# A nanobody against an MmcQ/YjbR family protein

The surface covered by this nanobody was mostly helical, with hydrophobic side chains lying among acidic and basic ones. It belonged to an MmcQ/YjbR family DNA-binding protein from Chloroflexota. All structures and binding outcomes here came from computation, not experiment.

Target sequence: MARATSKQAEQRRARLVTICEALPEVDTTGSQHLNFRVRGKVIAYYLDDHHCDGMIVVSVKTTPALQAMLVEDDPACFSLTPYMAHRGWVSVRIDGRSVDWDKVAALVRASYRLVAPKRLATQLPEA

Starting nanobody: DVQLQASGGGSVQAGGSLRLSCVASQNISSMLTLGWYRQVPGSQRERVALILLGFISYAGSVEGRFTISRDNAKNSIYLQMNNLKPEDSAVYYCRAVDKRDYWGQGTQVTVSS

Predicted starting complex, target first:
């Protein structure tokens, strides 16, 4: 499977930051790996070759039912997030030849709705 | 608990159209995903169409021919199926997912050559 170049990876990392920071009160910390948080709670991780697995993923919180659906429907793109799968987290590959950024944005918004205080979550447009 | 009722199936000649409907017993506006799946006896159920918080995707075999939509006021999910082919023959199931996974009971679509 074709992998993103270093420059593509950097551009995709920046694109993810833009998506996440467009959400109310989201902040970003980290360097090679990023944590995106609202009010101290993580909504997403950017993980670049974490545990030397050769993958670049975005990990987001879902529900156990949605997690199961995503992994079942597209196991090439979705996998269980190590150590966090029992809490409904799922990892999405963003190291391929192309990335569906509308899909990534939808998943980040889903995580935000699950994690953020209700007041902030209601500011998002309904799907 | 949410109940999903699929309908609109039937028999049609190749090239024809059908519109499937799925009515939920409760509000679907808070669902994280809404979708349509299909199954031929002896095979695994496959995803046909998905809405994930505004993101819409289709199986490659139906893209350009099928359209998923929703009407929150009617608690309904639809699948417009155009230019039907014999290989589209299956039982079609609607699905909704939030914290729970809800399935409809299915509606048979039969496409004859």
């Amino acid at each position: 499977m074709a992998r993103a170049t270093s420059k593509q990876a950097e551009q995709r990392r920046a694109r993810l930051v833009t998506i996440c920071e467009a959400l109310p009160e989201v902040d970003t910390t980290g360097s090679q790996h990023l944590n995106f948080r609202v009010r101290g709670k993580v909504i997403a991780y950017y993980l670049d070759d974490h545990h030397c697995d050769g993958m670049i993923v975005v990990s987001v919180k879902t529900t156990p039912a949605l997690q199961a659906m995503l992994v079942e429907d597209d196991p090439a793109c979705f996998s269980l997030t190590p150590y966090m799968a029992h809490r409904g987290w799922v990892s999405v590959r963003i190291d391929g030849r192309s990335v569906d950024w509308d899909k990534v944005a939808a998943l980040v918004r889903a995580s935000y709705r699950l994690v953020a205080p209700k007041r902030l979550a209601t500011q998002l447009p309904e799907a | 608990d949410v109940q999903l009722q699929a309908s609109g199936g039937g028999s049609v000649q190749a090239g024809g159209s059908l519109r499937l409907s799925c009515v939920a017993s409760q509000n679907i506006s808070s669902m994280l995903t809404l979708g349509w799946y299909r199954q031929v006896p002896g095979s695994q159920r496959e995803r046909v169409a998905l809405i994930l918080l505004g993101f819409i995707s289709y199986a490659g075999s139906v893209e350009g021919r099928f359209t998923i939509s929703r009407d929150n006021a009617k608690n309904s999910i639809y699948l417009q199926m155009n230019n039907l082919k014999p290989e589209d023959s299956a039982v079609y199931y609607c699905r909704a997912v939030d914290k729970r996974d809800y399935w409809g009971q299915g509606t048979q679509v039969t496409v004859s050559s």

Numbering runs sequentially along each chain, without an antibody scheme. The nanobody's CDR1 and CDR3 lay against target residues T63 to M69, CDR2 against target D100 to A110, and the framework against target D73. Each round changed the template, the best design so far. Changed residues are always the binder's, and the residues they touch are the target's.

## Round 1: L52->V, L53->W, F55->K

In CDR2, L52 rested on A106 and L107, L53 touched R109, A110 and A127, and F55 lay across D100, D102 and K103. Predicted affinity fell sharply. No reliable binding pose emerged, so the damage could not be traced to any one change.

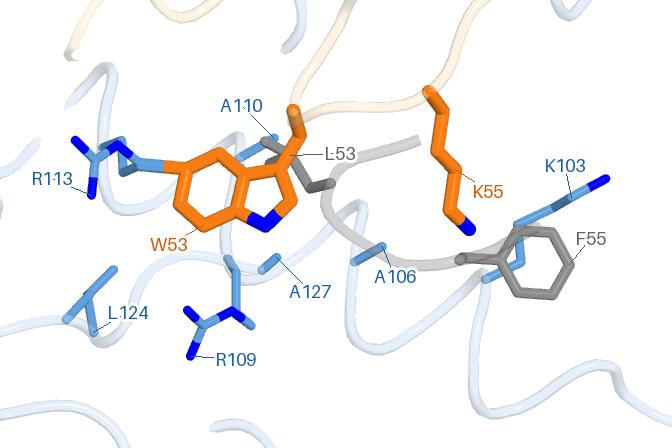
L53->W and F55->K near target K103, A106, R109 and A110, with old side chains gray, new ones orange and target residues blue. Each close-up shows one of several predicted models, with close polar atoms joined by dashes; the description keeps to bonds found in a majority of the models.

## Round 2: V97->I, R100->N

In CDR3, V97 contacted A65 and L66, while R100 only grazed A65. The modelled interface improved, and this design became the template. I97 also reached M69, whereas N100 stayed peripheral. Extra hydrophobic contact may have helped, though neither change was tested alone.

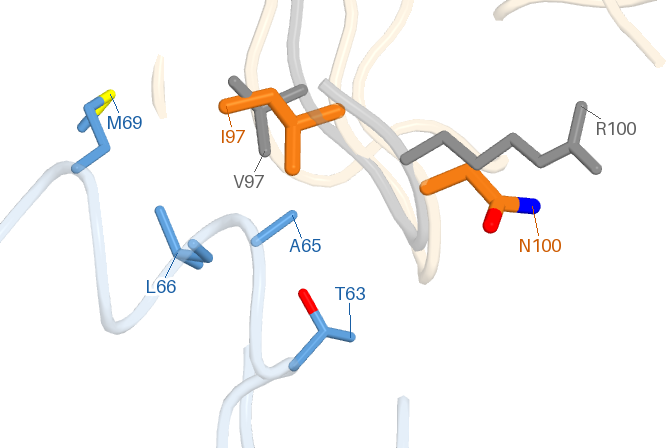
V97->I and R100->N beside target T63, A65, L66 and M69.

## Round 3: T33->S, L52->A, G54->L

T33 brushed L66 and M69, L52 sat on A106 and L107, and G54 skimmed R109 and the target's C-terminus. The variant was expected to be a much weaker binder. The pose shifted, A52 lost leucine's contacts, and L54 met A106. Binder L53 moved onto A106 and L107, away from R109. Shrinking residue 52 probably left a gap that the loop moved to fill.

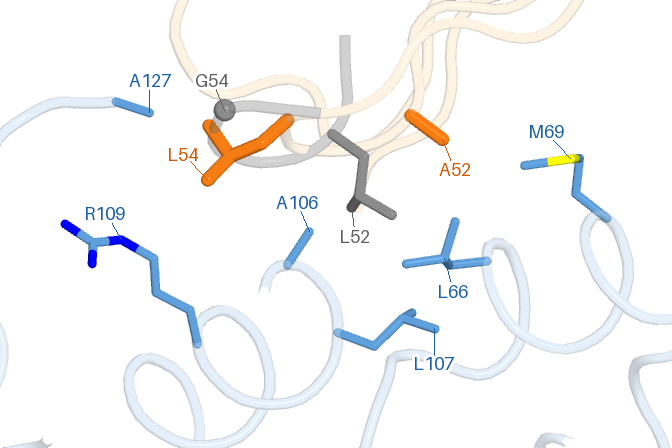
L52->A and G54->L among target M69, A106, L107 and R109.

## Round 4: L53->F, R95->E

L53 lay against R109, A110 and R113, with a backbone hydrogen bond to R109, and R95 grazed M69. Predicted affinity fell. F53 added A106 and A127 but lost the hydrogen bond, and binder I97 left M69. E95 remained marginal, though its charge may have suited the acidic surroundings of target D73 poorly.

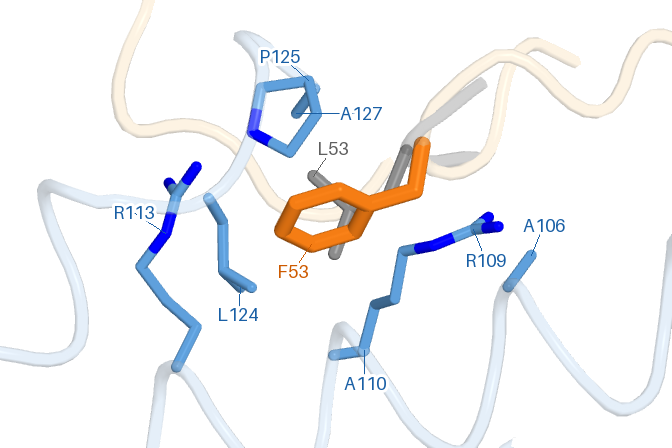
L53->F with target A106, R109, A110, R113 and A127.

## Round 5: S29->Y, L53->I, G54->A

S29 and L53 made backbone hydrogen bonds to R113 and R109 respectively, and G54 was barely engaged. The modelled interface held steady, and the template stayed. Y29 kept its bond, I53 kept leucine's packing without the bond, and A54 reached A127, suggesting that these positions had some latitude.

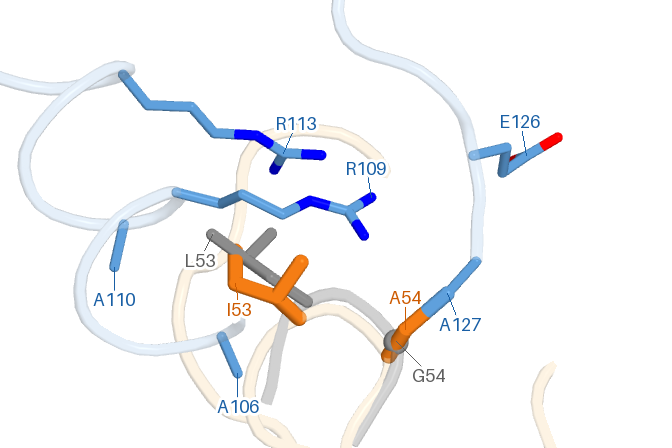
L53->I and G54->A near target R109, A110, R113 and A127.

## Round 6: S29->M, L52->D

S29 bonded to R113, and L52 covered A106 and L107. The modelled interface deteriorated badly. In a shifted pose, M29 touched E126 and D52 merely brushed L66, M69 and L70. Burying a carboxylate among hydrophobic residues is costly, making L52->D the likelier cause.

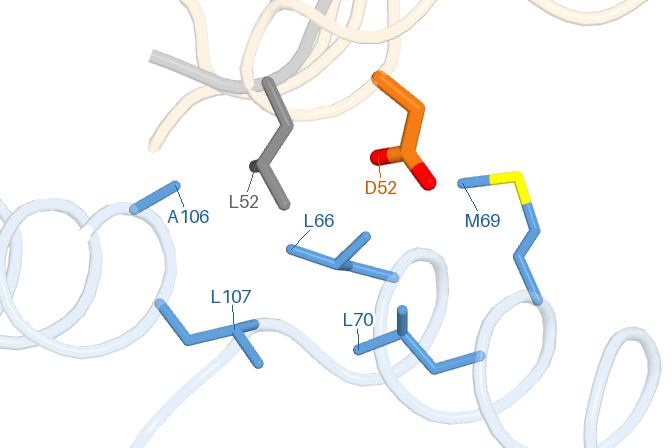
L52->D amid target L66, M69, L70, A106 and L107.

## Round 7: S29->K, L53->D, D101->V

S29 bonded to R113, L53 lay along R109, A110 and R113, and D101 grazed A65. Predicted affinity fell steeply. Yet K29 formed a salt bridge with E126, D53 paired with R109 and R113, and V101 stayed marginal. Aspartate did give up leucine's packing, but the contacts did not clearly explain so large a loss.

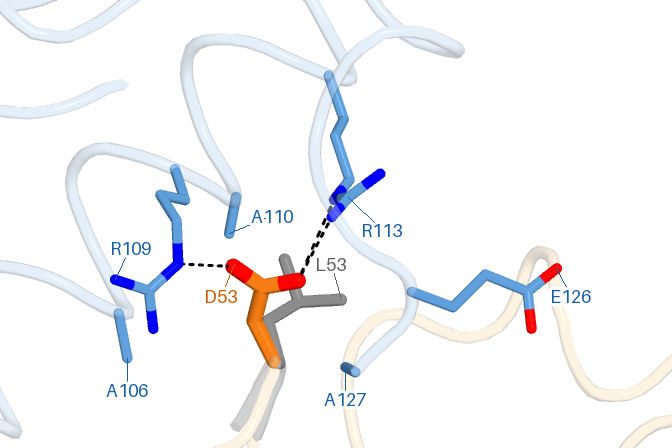
L53->D beside target A106, R109, R113 and A127.

## Round 8: L50->I, G54->S

L50 touched M69, and G54 skimmed R109, E126 and A127. Predicted affinity was essentially unchanged, so the template was kept. I50 lost steady contact, while S54 met A127 and binder T33 settled on M69, perhaps compensating.

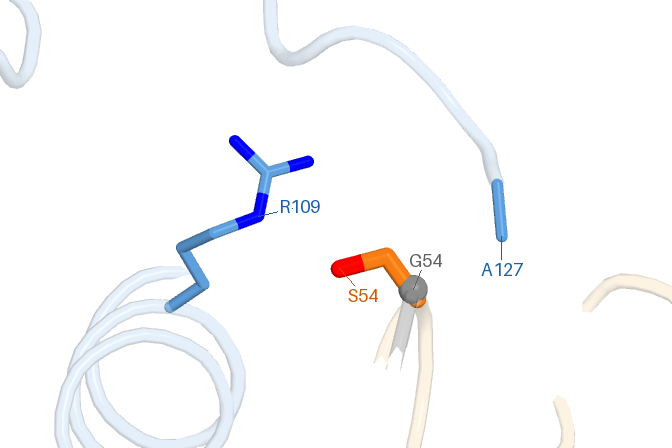
G54->S near target R109 and A127.

## Round 9: S29->A, L32->T, L52->Q

S29 bonded to R113, L32 rested on L66, A110 and L114, and L52 on A106 and L107. A far weaker binder was expected, and no dependable pose was found. Replacing both leucines with polar residues plausibly undermined the hydrophobic centre of the interface.

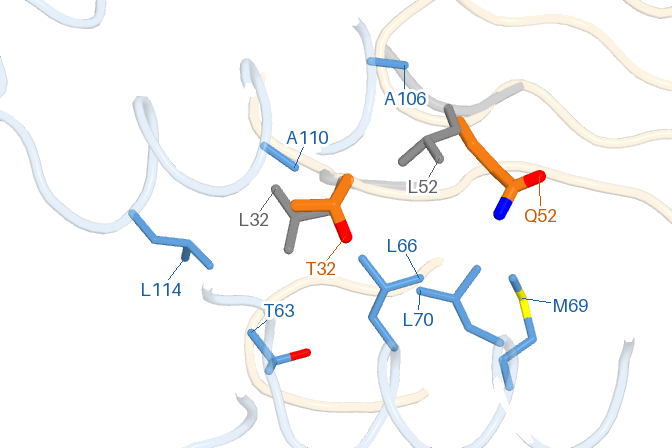
L52->Q and L32->T, laid onto the earlier design's pose, near target L66, A106, A110 and L114.

## Round 10: L53->F, R95->W, D98->V

L53 lay along R109, A110 and R113, R95 grazed M69, and D98 made a backbone hydrogen bond to T63. The modelled interface deteriorated greatly. F53 and V98 lacked their predecessors' hydrogen bonds, and W95 found no steady partner. Binder L32 also left L66, and I97 left M69, suggesting that the added bulk disturbed the packing.

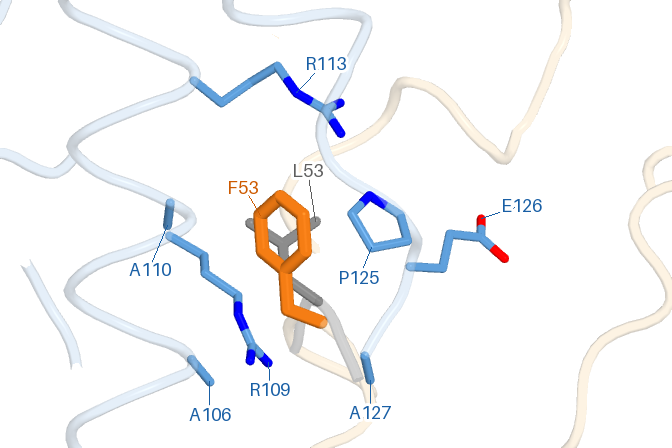
L53->F against target A106, R109, A110 and R113.

## Round 11: S29->T, I97->L

S29 bonded to R113, and I97 spanned A65, L66 and M69. Predicted affinity fell a long way. T29 turned to E126, L97 lost A65, and the pose shifted, taking binder L32 off L66 and L52 off A106. Position 97 may need a side chain branched near the backbone, though T29 could share the blame.

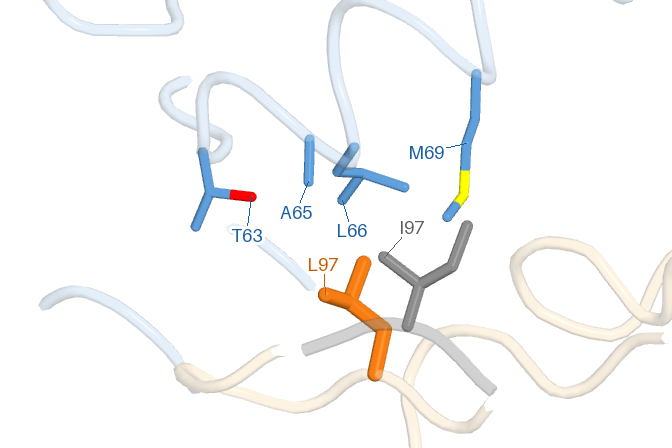
I97->L with target T63, A65, L66 and M69.

## Round 12: L53->E, G54->D

L53 packed against R109, A110 and R113, while G54 hardly touched R109 and the C-terminus. Predicted affinity rose, and both changes entered the template. E53 kept the packing, added A106 and formed a salt bridge with R113, while D54 paired with R109. The acids probably complemented this basic patch, with glutamate long enough to pack where aspartate had not.

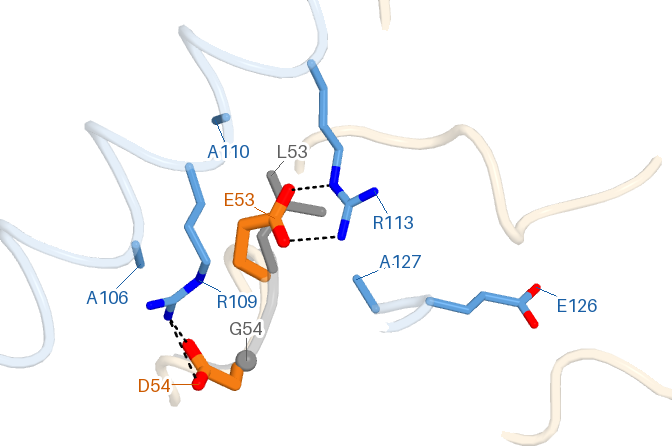
L53->E and G54->D facing target A106, R109, A110 and R113.

## Round 13: F55->Y, I97->V

F55 covered D100, D102 and K103, and I97 spanned A65, L66 and M69. The modelled interface was about as good as before, and the template stood. Y55 gained A106 and a hydrogen bond to target D100, while V97 lost M69. Either the effects cancelled or both were small.

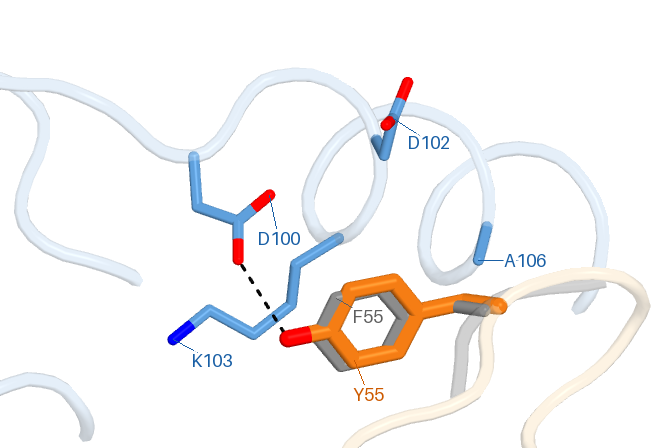
F55->Y over target D100, D102, K103 and A106.

## Round 14: S29->G, K99->T, N100->A

S29 now only brushed E126, K99 grazed T63 and A65, and N100 grazed A65. Predicted affinity scarcely moved, leaving the template in place. G29 had no steady partner, and T99 and A100 stayed at the rim, where side chains apparently contributed little.

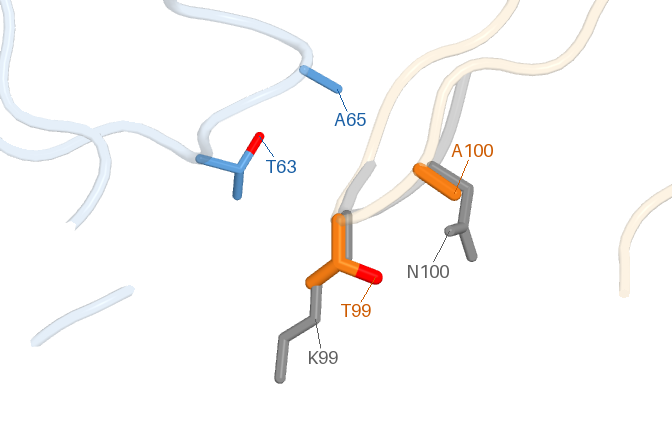
K99->T and N100->A near target T63 and A65.

## Round 15: T33->S, E53->L, K99->Y

T33 touched L66, E53 packed along the helix and paired with R113, and K99 grazed T63 and A65. The variant was expected to bind about as well and was not adopted. S33 loosened from L66, L53 packed without the salt bridge, and Y99 reached T63 and L114. D54 may therefore have supplied much of the gain in round 12, unless Y99 offset a loss.

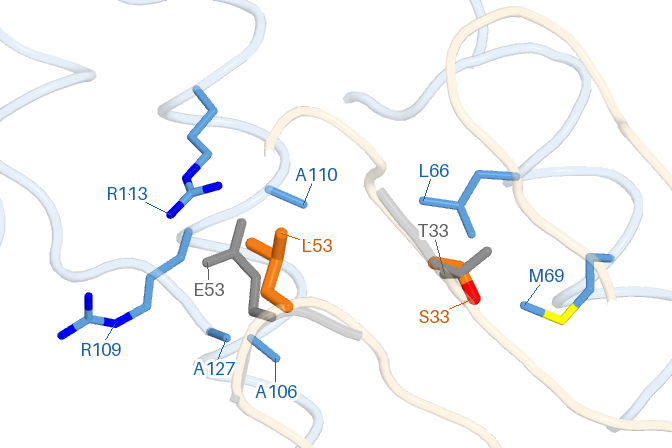
E53->L and T33->S with target L66, M69, R109, A110 and R113.

## Round 16: L32->I, D98->F

L32 contacted T63, L66 and L114, and D98 bonded to T63 through the backbone. The modelled interface deteriorated. F98 kept that bond, but I32 lost T63 and binder T33 slipped off L66. Isoleucine may have fitted less well, or the missing aspartate may have mattered.

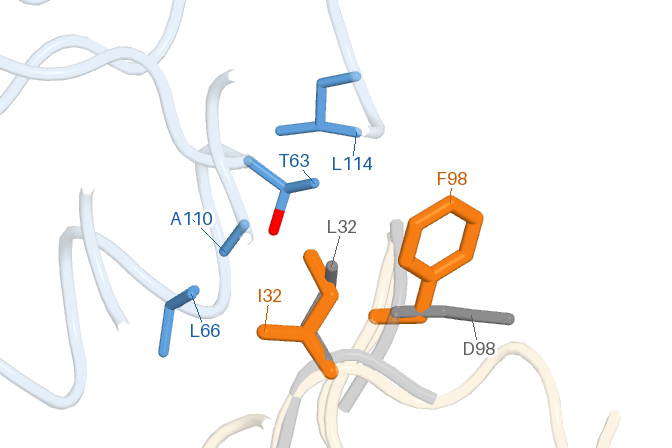
L32->I and D98->F near target T63, L66 and L114.

## Round 17: L32->M, T33->A, S57->E

L32 sat on T63, L66 and L114, T33 touched L66, and S57 had no steady contact. This design was expected to be a stronger binder and became the template. M32 kept leucine's partners, A33 made only light contact, and E57 formed a salt bridge with K103, despite lying near the like-charged target D100. That new pairing was a plausible, but not isolated, source of the gain.

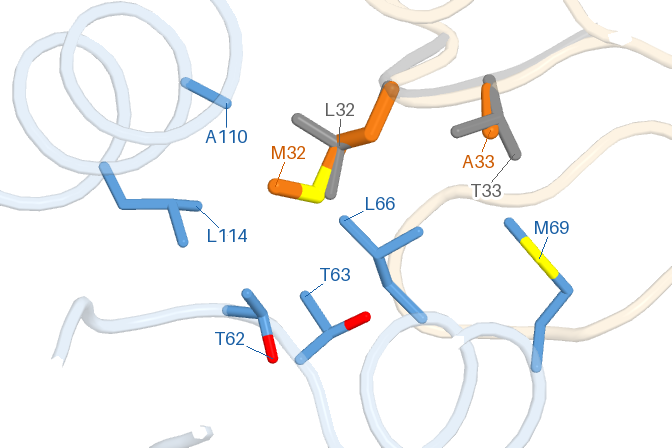
L32->M and T33->A beside target T63, L66, M69 and L114.

## Round 18: D54->E, I97->V

D54 paired with R109, and I97 spanned A65, L66 and M69. Predicted affinity stayed level, and the template was retained. E54 preserved the salt bridge. V97 lost M69, but binder A33 and L50 took up that contact, and R95 paired with D73, possibly making up the difference.

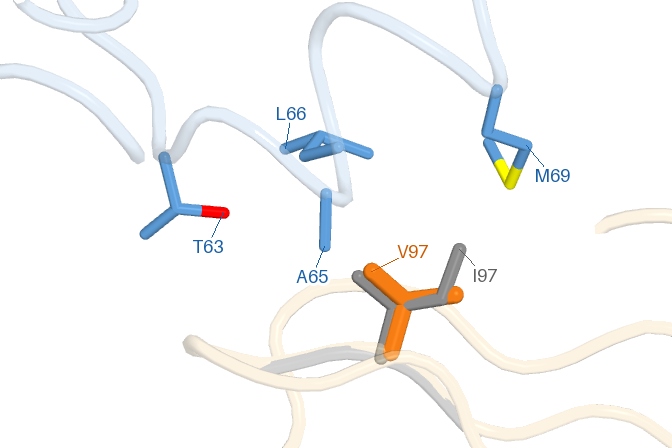
I97->V with target T63, A65, L66 and M69.

## The best design

The round 17 design was best overall, with a confidently modelled interface and a predicted affinity far above the starting nanobody's. It carried L32->M, T33->A, L53->E, G54->D, S57->E, V97->I and R100->N.

Final sequence: DVQLQASGGGSVQAGGSLRLSCVASQNISSMMALGWYRQVPGSQRERVALILEDFIEYAGSVEGRFTISRDNAKNSIYLQMNNLKPEDSAVYYCRAIDKNDYWGQGTQVTVSS

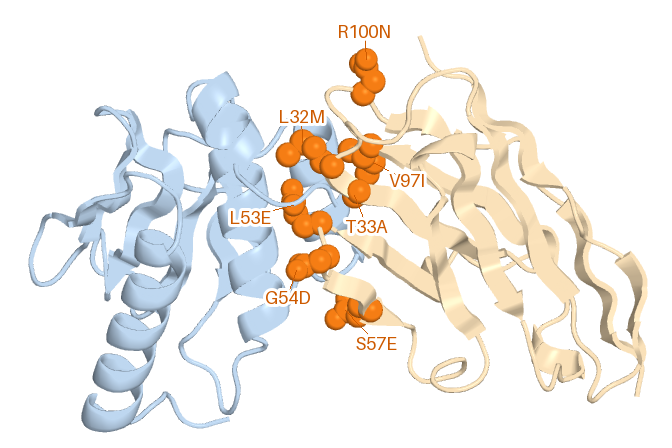
The final complex, with the target pale blue, the binder pale orange and side chains that differ from the start as orange spheres.

## What this target wants

The predictions favored a hydrophobic centre: binder L52 on target L66, A106 and L107, methionine or leucine at 32 against target T63, L66 and L114, and isoleucine or valine at 97 against target A65 and L66.

Around it, they favored acids facing the target's basic residues: aspartate or glutamate at binder 54 for R109, glutamate at 57 for K103, and glutamate at 53 for R113, although leucine also served there. Phenylalanine or tyrosine suited 55. Binder Y37 and R47 held target D73 and were never varied, while R95 met target M69 and D98 bonded to target T63.

Every variant that replaced L52 was predicted to bind far more weakly. Designs with aromatics or aspartate at 53, leucine at 97, or replacements of R95 or D98 were also disfavored. Since changes always came in groups, these warnings are inferences, and the one about L52 is the best supported.